The starting design is a 63-residue minibinder that wraps around a PepSY domain-containing protein from Cyanophyceae. Every structure here is a computer prediction, as is every conclusion about binding; nothing is measured.

Target: MKLKQHKLIQKIMIVYTKNWQSILILTGMAISTSFIYPCDVQAQSLTKKGDILIAQNLGGIVREIPLEEVALPAMSAAKTATNAEFNKARIELKSDGSLIYILRGKNQQGFQVEVQATPTGTLVQVDEQIDVSEVPEIAVKAFQKWAPNEQLISTWRSTRLGEFYYQFVIQDFWLEIAADGNQVIIYRKKINL

Starting binder: MTLEEFFEEQLKNPRRFKYGAPHLEWEGDELPEVDAIPIDAAKVPSAEDAAKLAEMVKAYLSQ

This is the structural model for those sequences.
Amino acid sequence: MKLKQHKLIQKIMIVYTKNWQSILILTGMAISTSFIYPCDVQAQSLTKKGDILIAQNLGGIVREIPLEEVALPAMSAAKTATNAEFNKARIELKSDGSLIYILRGKNQQGFQVEVQATPTGTLVQVDEQIDVSEVPEIAVKAFQKWAPNEQLISTWRSTRLGEFYYQFVIQDFWLEIAADGNQVIIYRKKINL
Amino acid sequence: MTLEEFFEEQLKNPRRFKYGAPHLEWEGDELPEVDAIPIDAAKVPSAEDAAKLAEMVKAYLSQ
Repeated sequence: MKLKQHKLIQKIMIVYTKNWQSILILTGMAISTSFIYPCDVQAQSLTKKGDILIAQNLGGIVREIPLEEVALPAMSAAKTATNAEFNKARIELKSDGSLIYILRGKNQQGFQVEVQATPTGTLVQVDEQIDVSEVPEIAVKAFQKWAPNEQLISTWRSTRLGEFYYQFVIQDFWLEIAADGNQVIIYRKKINL
Repeated sequence: MTLEEFFEEQLKNPRRFKYGAPHLEWEGDELPEVDAIPIDAAKVPSAEDAAKLAEMVKAYLSQ
């Protein structure tokens, strides 16, 4: 399945031109690659064997901040990529010590949007609620194959590292399926009491 | 390879991490913890096997 969809991709391509070099390198090698997880905590921990569990325990600390405190490059990149109005901002401290903004809002159609961006305006991930009709047929058929008896609650397009992934939300779980239908990740929010 | 053996192979790379998925509402000072099981779907051509494997994975994640 093609990772590009012409009308939507034109806006995304403007924002992702800085990432075209990474896309070309990964695309040339990535025909059969594994999924890239949204919260990749492995990059730092894989460089230090003894620190893996400790580094993972330090990540994921967040704080809500006023929108006006979001770095201008991050807000500008998020608005350009999504054409959305943002109404909530959080800052996350990653396990490697880096900071990421998490911006939530709605696009011009009223659909939900979330953007993760660095203070310098690099888009780490863009998540957009979409109608299932915007999902590649191969990915929809993969969802039906993997979850034939589940009722679809919502559909999202997740864009990261220049690749599209589609999240299919069902009761208690969601499935993330690559645009070509060949990779499936099944997720659950851990319920701790 | 049996379906059960394939299932056990997929469990060797489970991921547990902090992730505020965009469709989740969460509060507090930490992102919610999420469990994830990646599956090489290209190696599961049968719809029957895919549905069975997904149920096995969901049952595992529900423990």

The binder's second strand (E33 to I39) pairs through its backbone with target V184 to K190. Before that strand, a long loop lies across target W156, W174, R104 and R90. After it, another loop and the second helix cover target W146 and F173. Each variant is made from the best design so far, the template, and compared with it.

The first variant combines E25→K and D29→A. E25 forms a salt bridge with target R104, and D29 has a backbone hydrogen bond with target V62. The result is a much poorer predicted binder. The pose shifts, K25 pairs with target E92 instead, A29 has no steady contact, and Y19 loses target Q167 and W174. Placing a positive charge near the target's arginines may displace the loop.

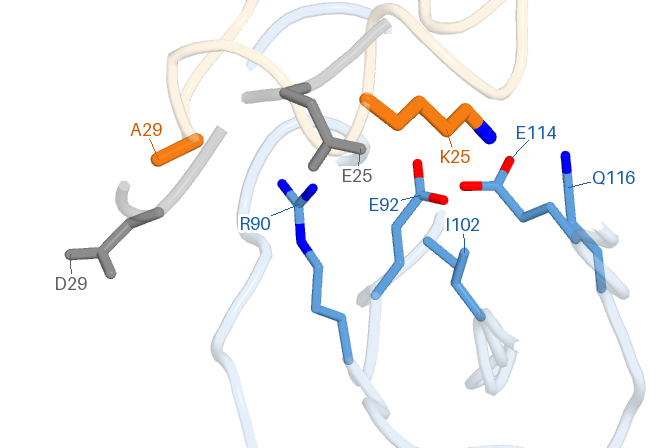
E25→K and D29→A near target R90 and E92, with old side chains gray, new ones orange and target residues blue. Throughout, dashed lines are the polar contacts of just the one model drawn; the text counts only contacts that most of the models share.

Next come K18→Y, at a residue resting against target G60, and I39→T, where the isoleucine contacts target W146 and I186 and pairs with the V184 backbone. This is a far poorer predicted binder, with no reliable placement on the target. A smaller, polar threonine probably suits that hydrophobic patch badly, though the tyrosine could also be responsible.

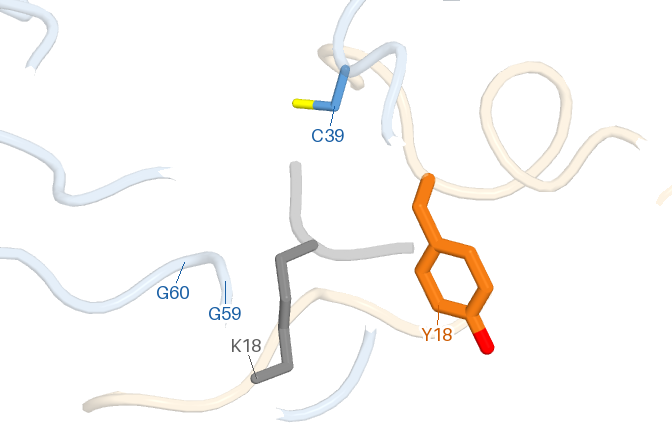
K18→Y overlaid on the template's pose, near target G59 and G60.

A36→R and L53→A change the residues lying against target Y187 and W146, respectively. The variant is a much poorer predicted binder, and its position is uncertain. Arginine may be too large for the space, while alanine would leave the tryptophan less covered.

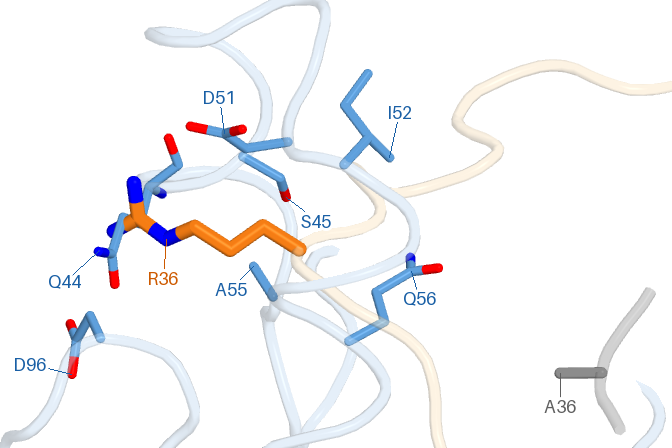
A36→R overlaid on the template's pose, near target Q44, D51 and I52.

In D40→E with A41→P, the aspartate only grazes target N182 and Q183. The alanine touches both, plus W146 and V184, and hydrogen-bonds to the N182 backbone. Again the variant is a far poorer predicted binder without a dependable pose. Proline restricts the backbone and may distort the exit from the strand.

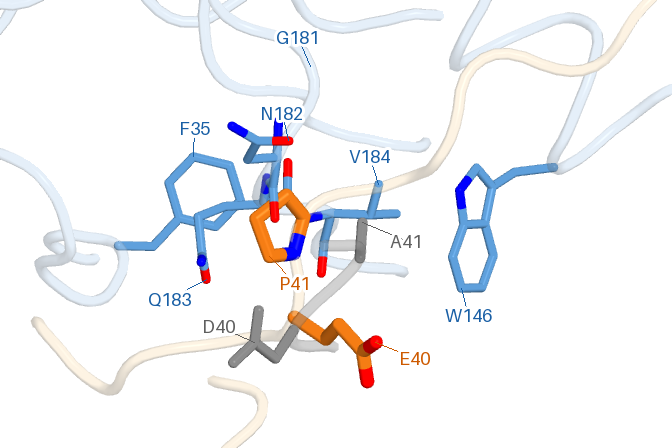
D40→E and A41→P overlaid on the template's pose, near target W146, N182 and Q183.

Another variant pairs L24→K with L61→P. L24 contacts target W174 and K189, and its backbone bonds to R104. L61 sits against target F173, I186 and R188. Together they give a much poorer predicted binder. In the shifted pose, K24 keeps the R104 bond and gains a salt bridge with target D172, but P61 trades the leucine's partners for target I191. Proline likely disrupts the end of the helix.

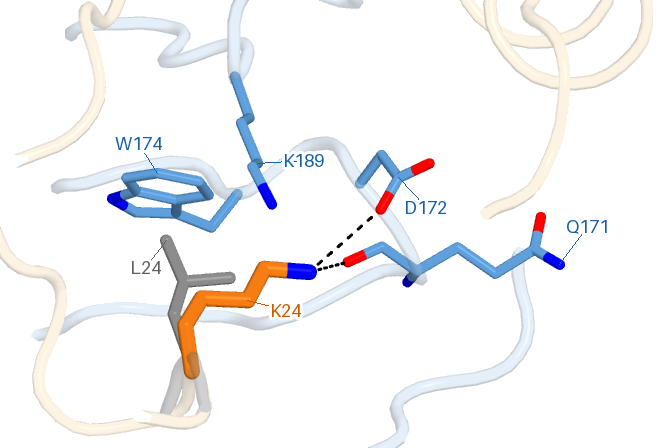
L24→K near target D172, W174 and K189.

E25→R and L61→A revisit the salt bridge to target R104 and the leucine beside target F173. This too is a far poorer predicted binder, and no convincing complex emerges. Charge repulsion and lost hydrophobic contact are both plausible causes.

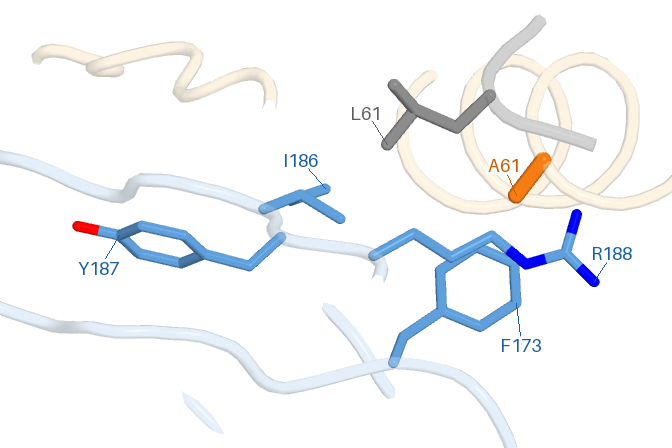
L61→A overlaid on the template's pose, near target F173, I186 and R188.

A42→Q and A50→I enlarge two alanines, the first bonded through its backbone to target N182, the second nestled against target K145 and W146. The change makes a much poorer predicted binder. The pose moves, Q42 only brushes target L46 and N182, I50 meets target P148 instead, and A41 leaves W146. There may be little room for bulk here.

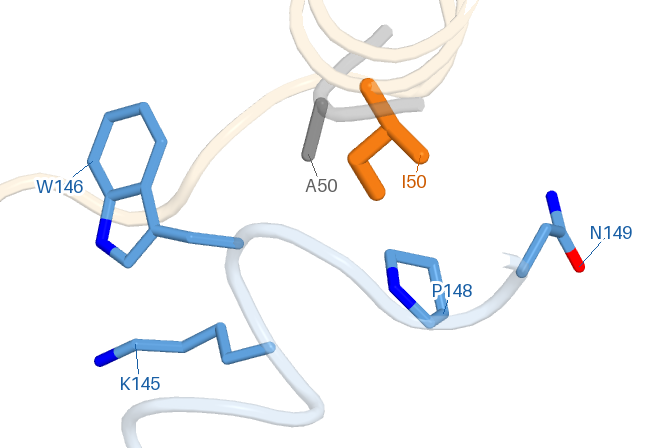
A50→I near target K145, W146 and P148.

F6→L alters a first-helix residue with no steady target contact. It comes with L24→K, at the leucine touching target W174 and K189. This variant is a better predicted binder and becomes the template. L6 also stays off the target, and K24 keeps only the backbone bond to R104. W26 gains target E64 and A89 but loses its bond to R90, and A41 loses its bond to N182. These contacts do not clearly explain the gain, but lysine's acceptability here points to L61→P as the earlier problem.

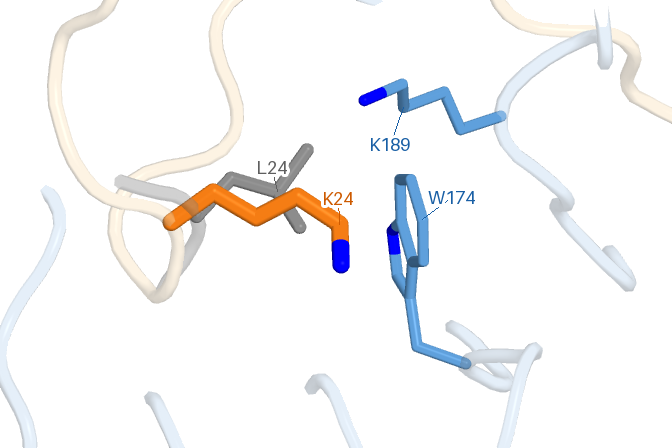
L24→K near target W174 and K189.

On this template, K18→E and A50→D put acids at the positions originally touching target G60 and target K145 and W146. The outcome is a far poorer predicted binder that cannot be placed reliably. Burying a charge against the tryptophan could be costly, although position 18 may contribute.

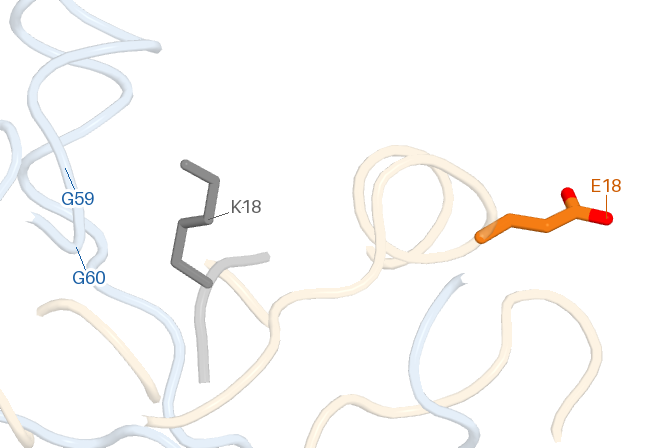
K18→E overlaid on the template's pose, near target G59 and G60.

E25→D shortens a residue that now only skims target K88 and R104. Its partner, L31→Y, replaces a leucine that touches target G60, V62 and E92 and pairs with the G60 backbone. The pair yields a much poorer predicted binder. The pose shifts, D25 remains marginal, and Y31 moves to target R90 and I102, losing the backbone pairing. The ring may not fit the leucine's site.

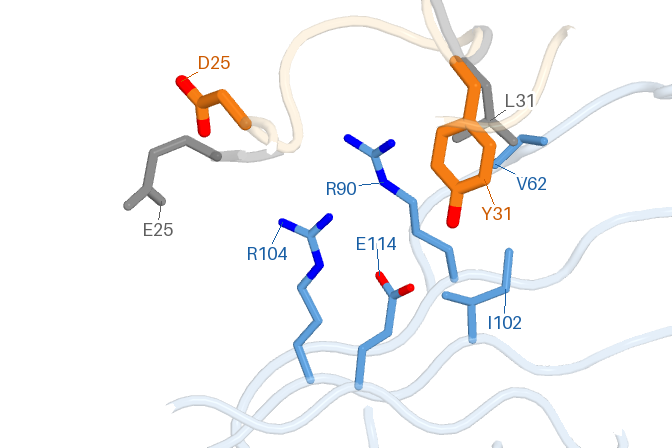
E25→D and L31→Y near target V62, R90, I102 and R104.

With G20→W and L53→M, the glycine lightly contacts target R90, R104 and E114, and the leucine lies on target W146. A far poorer predicted binder results. M53 keeps W146, but W20 adds no firm contact, the pose shifts, and W26 and P32 lose target E64 and K189, respectively. The loop may need glycine's small size or flexibility.

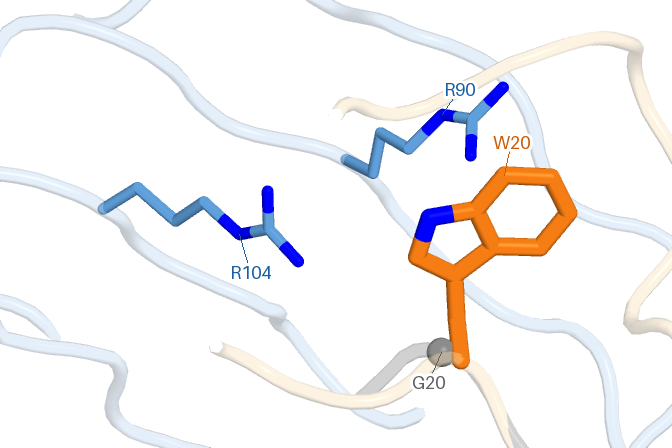
G20→W near target R90 and R104.

P14→Y changes a loop residue with no steady target contact, while K24→L restores the original residue where lysine offers only a backbone bond to target R104. This is a better predicted binder, so both substitutions enter the template. L24 keeps that bond and regains target K189, and the P22 backbone now also bonds to R104. Y14 makes no steady contact, so any effect it has is probably indirect.

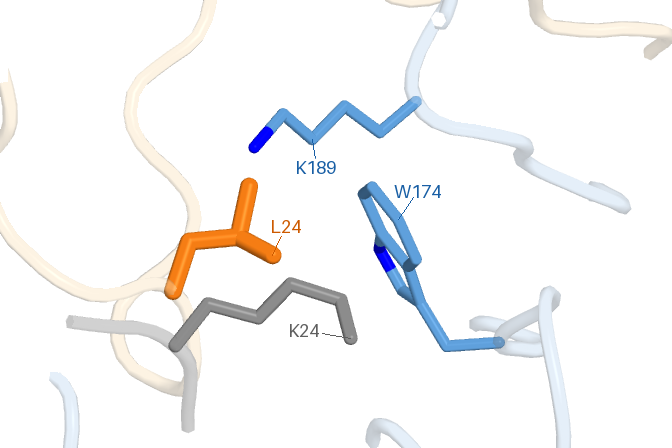
K24→L near target W174 and K189.

E27→L replaces a residue just reaching target K189, and L61→D replaces the leucine against target F173 and R188. The variant is a much poorer predicted binder. The pose shifts, L27 only grazes target R90, and D61 loses F173 and scarcely meets R188. Proline, alanine and aspartate at 61 all accompany large setbacks, suggesting that a sizeable hydrophobic residue belongs there, though none is tested alone.

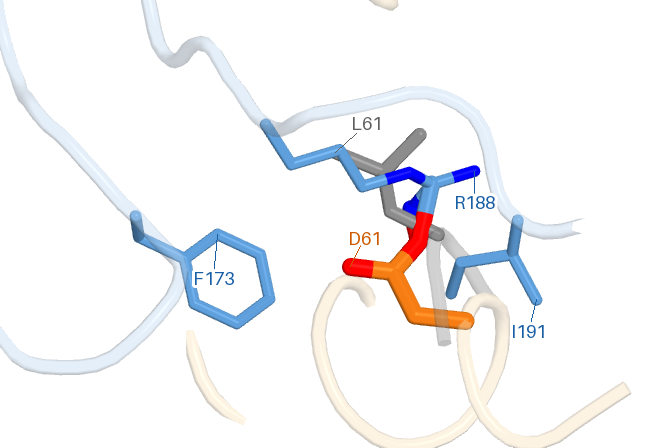
L61→D near target F173, R188 and I191.

R16→L removes an arginine that lies against target K190 despite their like charges. Alongside it, E30→Q changes a residue in light contact with target G60, I61 and V62. The result is a poorer predicted binder. L16 only brushes target N57, Q30 stays peripheral, P22 loses its bond to R104, and W26 loses target E64 and K88. Those losses may outweigh any relief from repulsion.

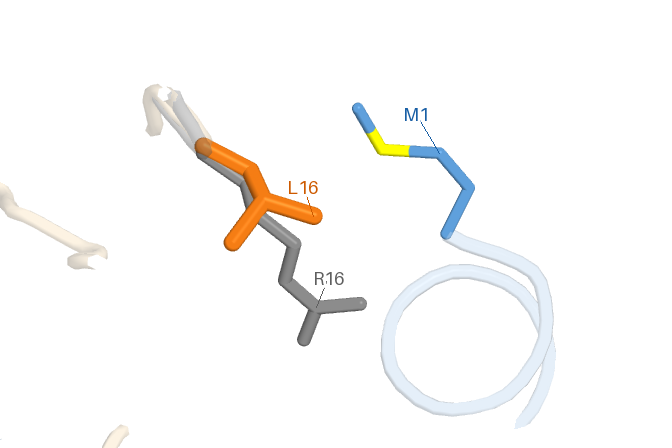
R16→L with target M1.

W26→L and L31→M alter the tryptophan spanning target E64, K88, A89, R90, I102 and R104, and the leucine on target G60, V62 and E92. This is a comparable predicted binder, and the template stays. L26 keeps R90 and bonds through its backbone to K88, while M31 keeps only V62. P22 loses its R104 bond, but G28 gains one to target E64. The loop seems able to accommodate these flexible hydrophobic residues.

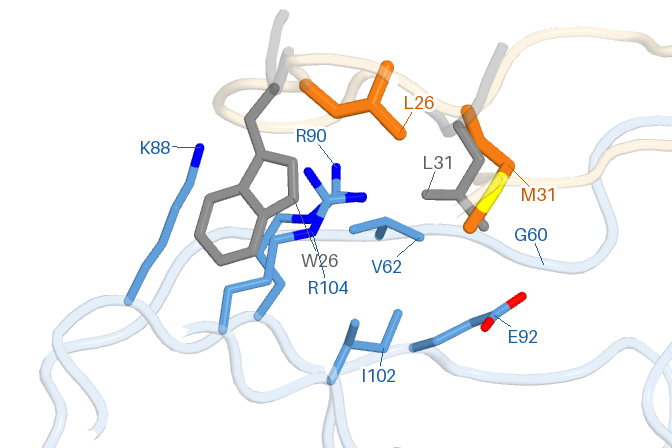
W26→L and L31→M near target V62, K88 and R90.

The best design is therefore the template from P14→Y and K24→L: MTLEELFEEQLKNYRRFKYGAPHLEWEGDELPEVDAIPIDAAKVPSAEDAAKLAEMVKAYLSQ

It is a far better predicted binder than the start, with a confidently modelled interface. Its only net substitutions are F6→L and P14→Y. Neither steadily touches the target, so they may act through the binder's own conformation.

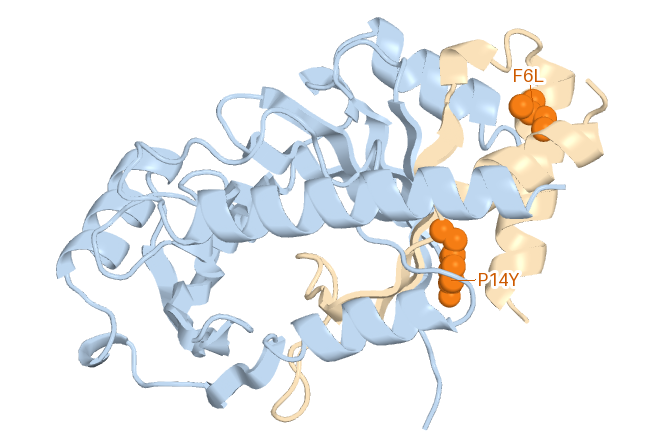
The final complex, with the target pale blue, the binder pale orange and side chains that differ from the start as orange spheres.

For this target, the predictions favor a strand, binder 33 to 39, paired with target V184 to K190, with V34 and a small A36 against Y187. They favor hydrophobic cover for target W146 from I39, V44 and L53, with alanines at 41, 50 and 54. Binder L61 and K58 cover target F173, and K58 also forms a salt bridge with E150. In the first half of the binder, Y19, A21, P22 and H23 cover target W156 and W174, while loop backbone groups bond to R104. Position 24 accepts leucine or lysine, and 26 and 31 accept leucine and methionine together.

The predictions disfavor proline at 41 or 61, bulk at 20, 36 or 50, tyrosine at 31, positive charge at 25, and smaller or polar replacements at 39, 53 and 61. Because every variant carries two substitutions, each of these warnings is an inference.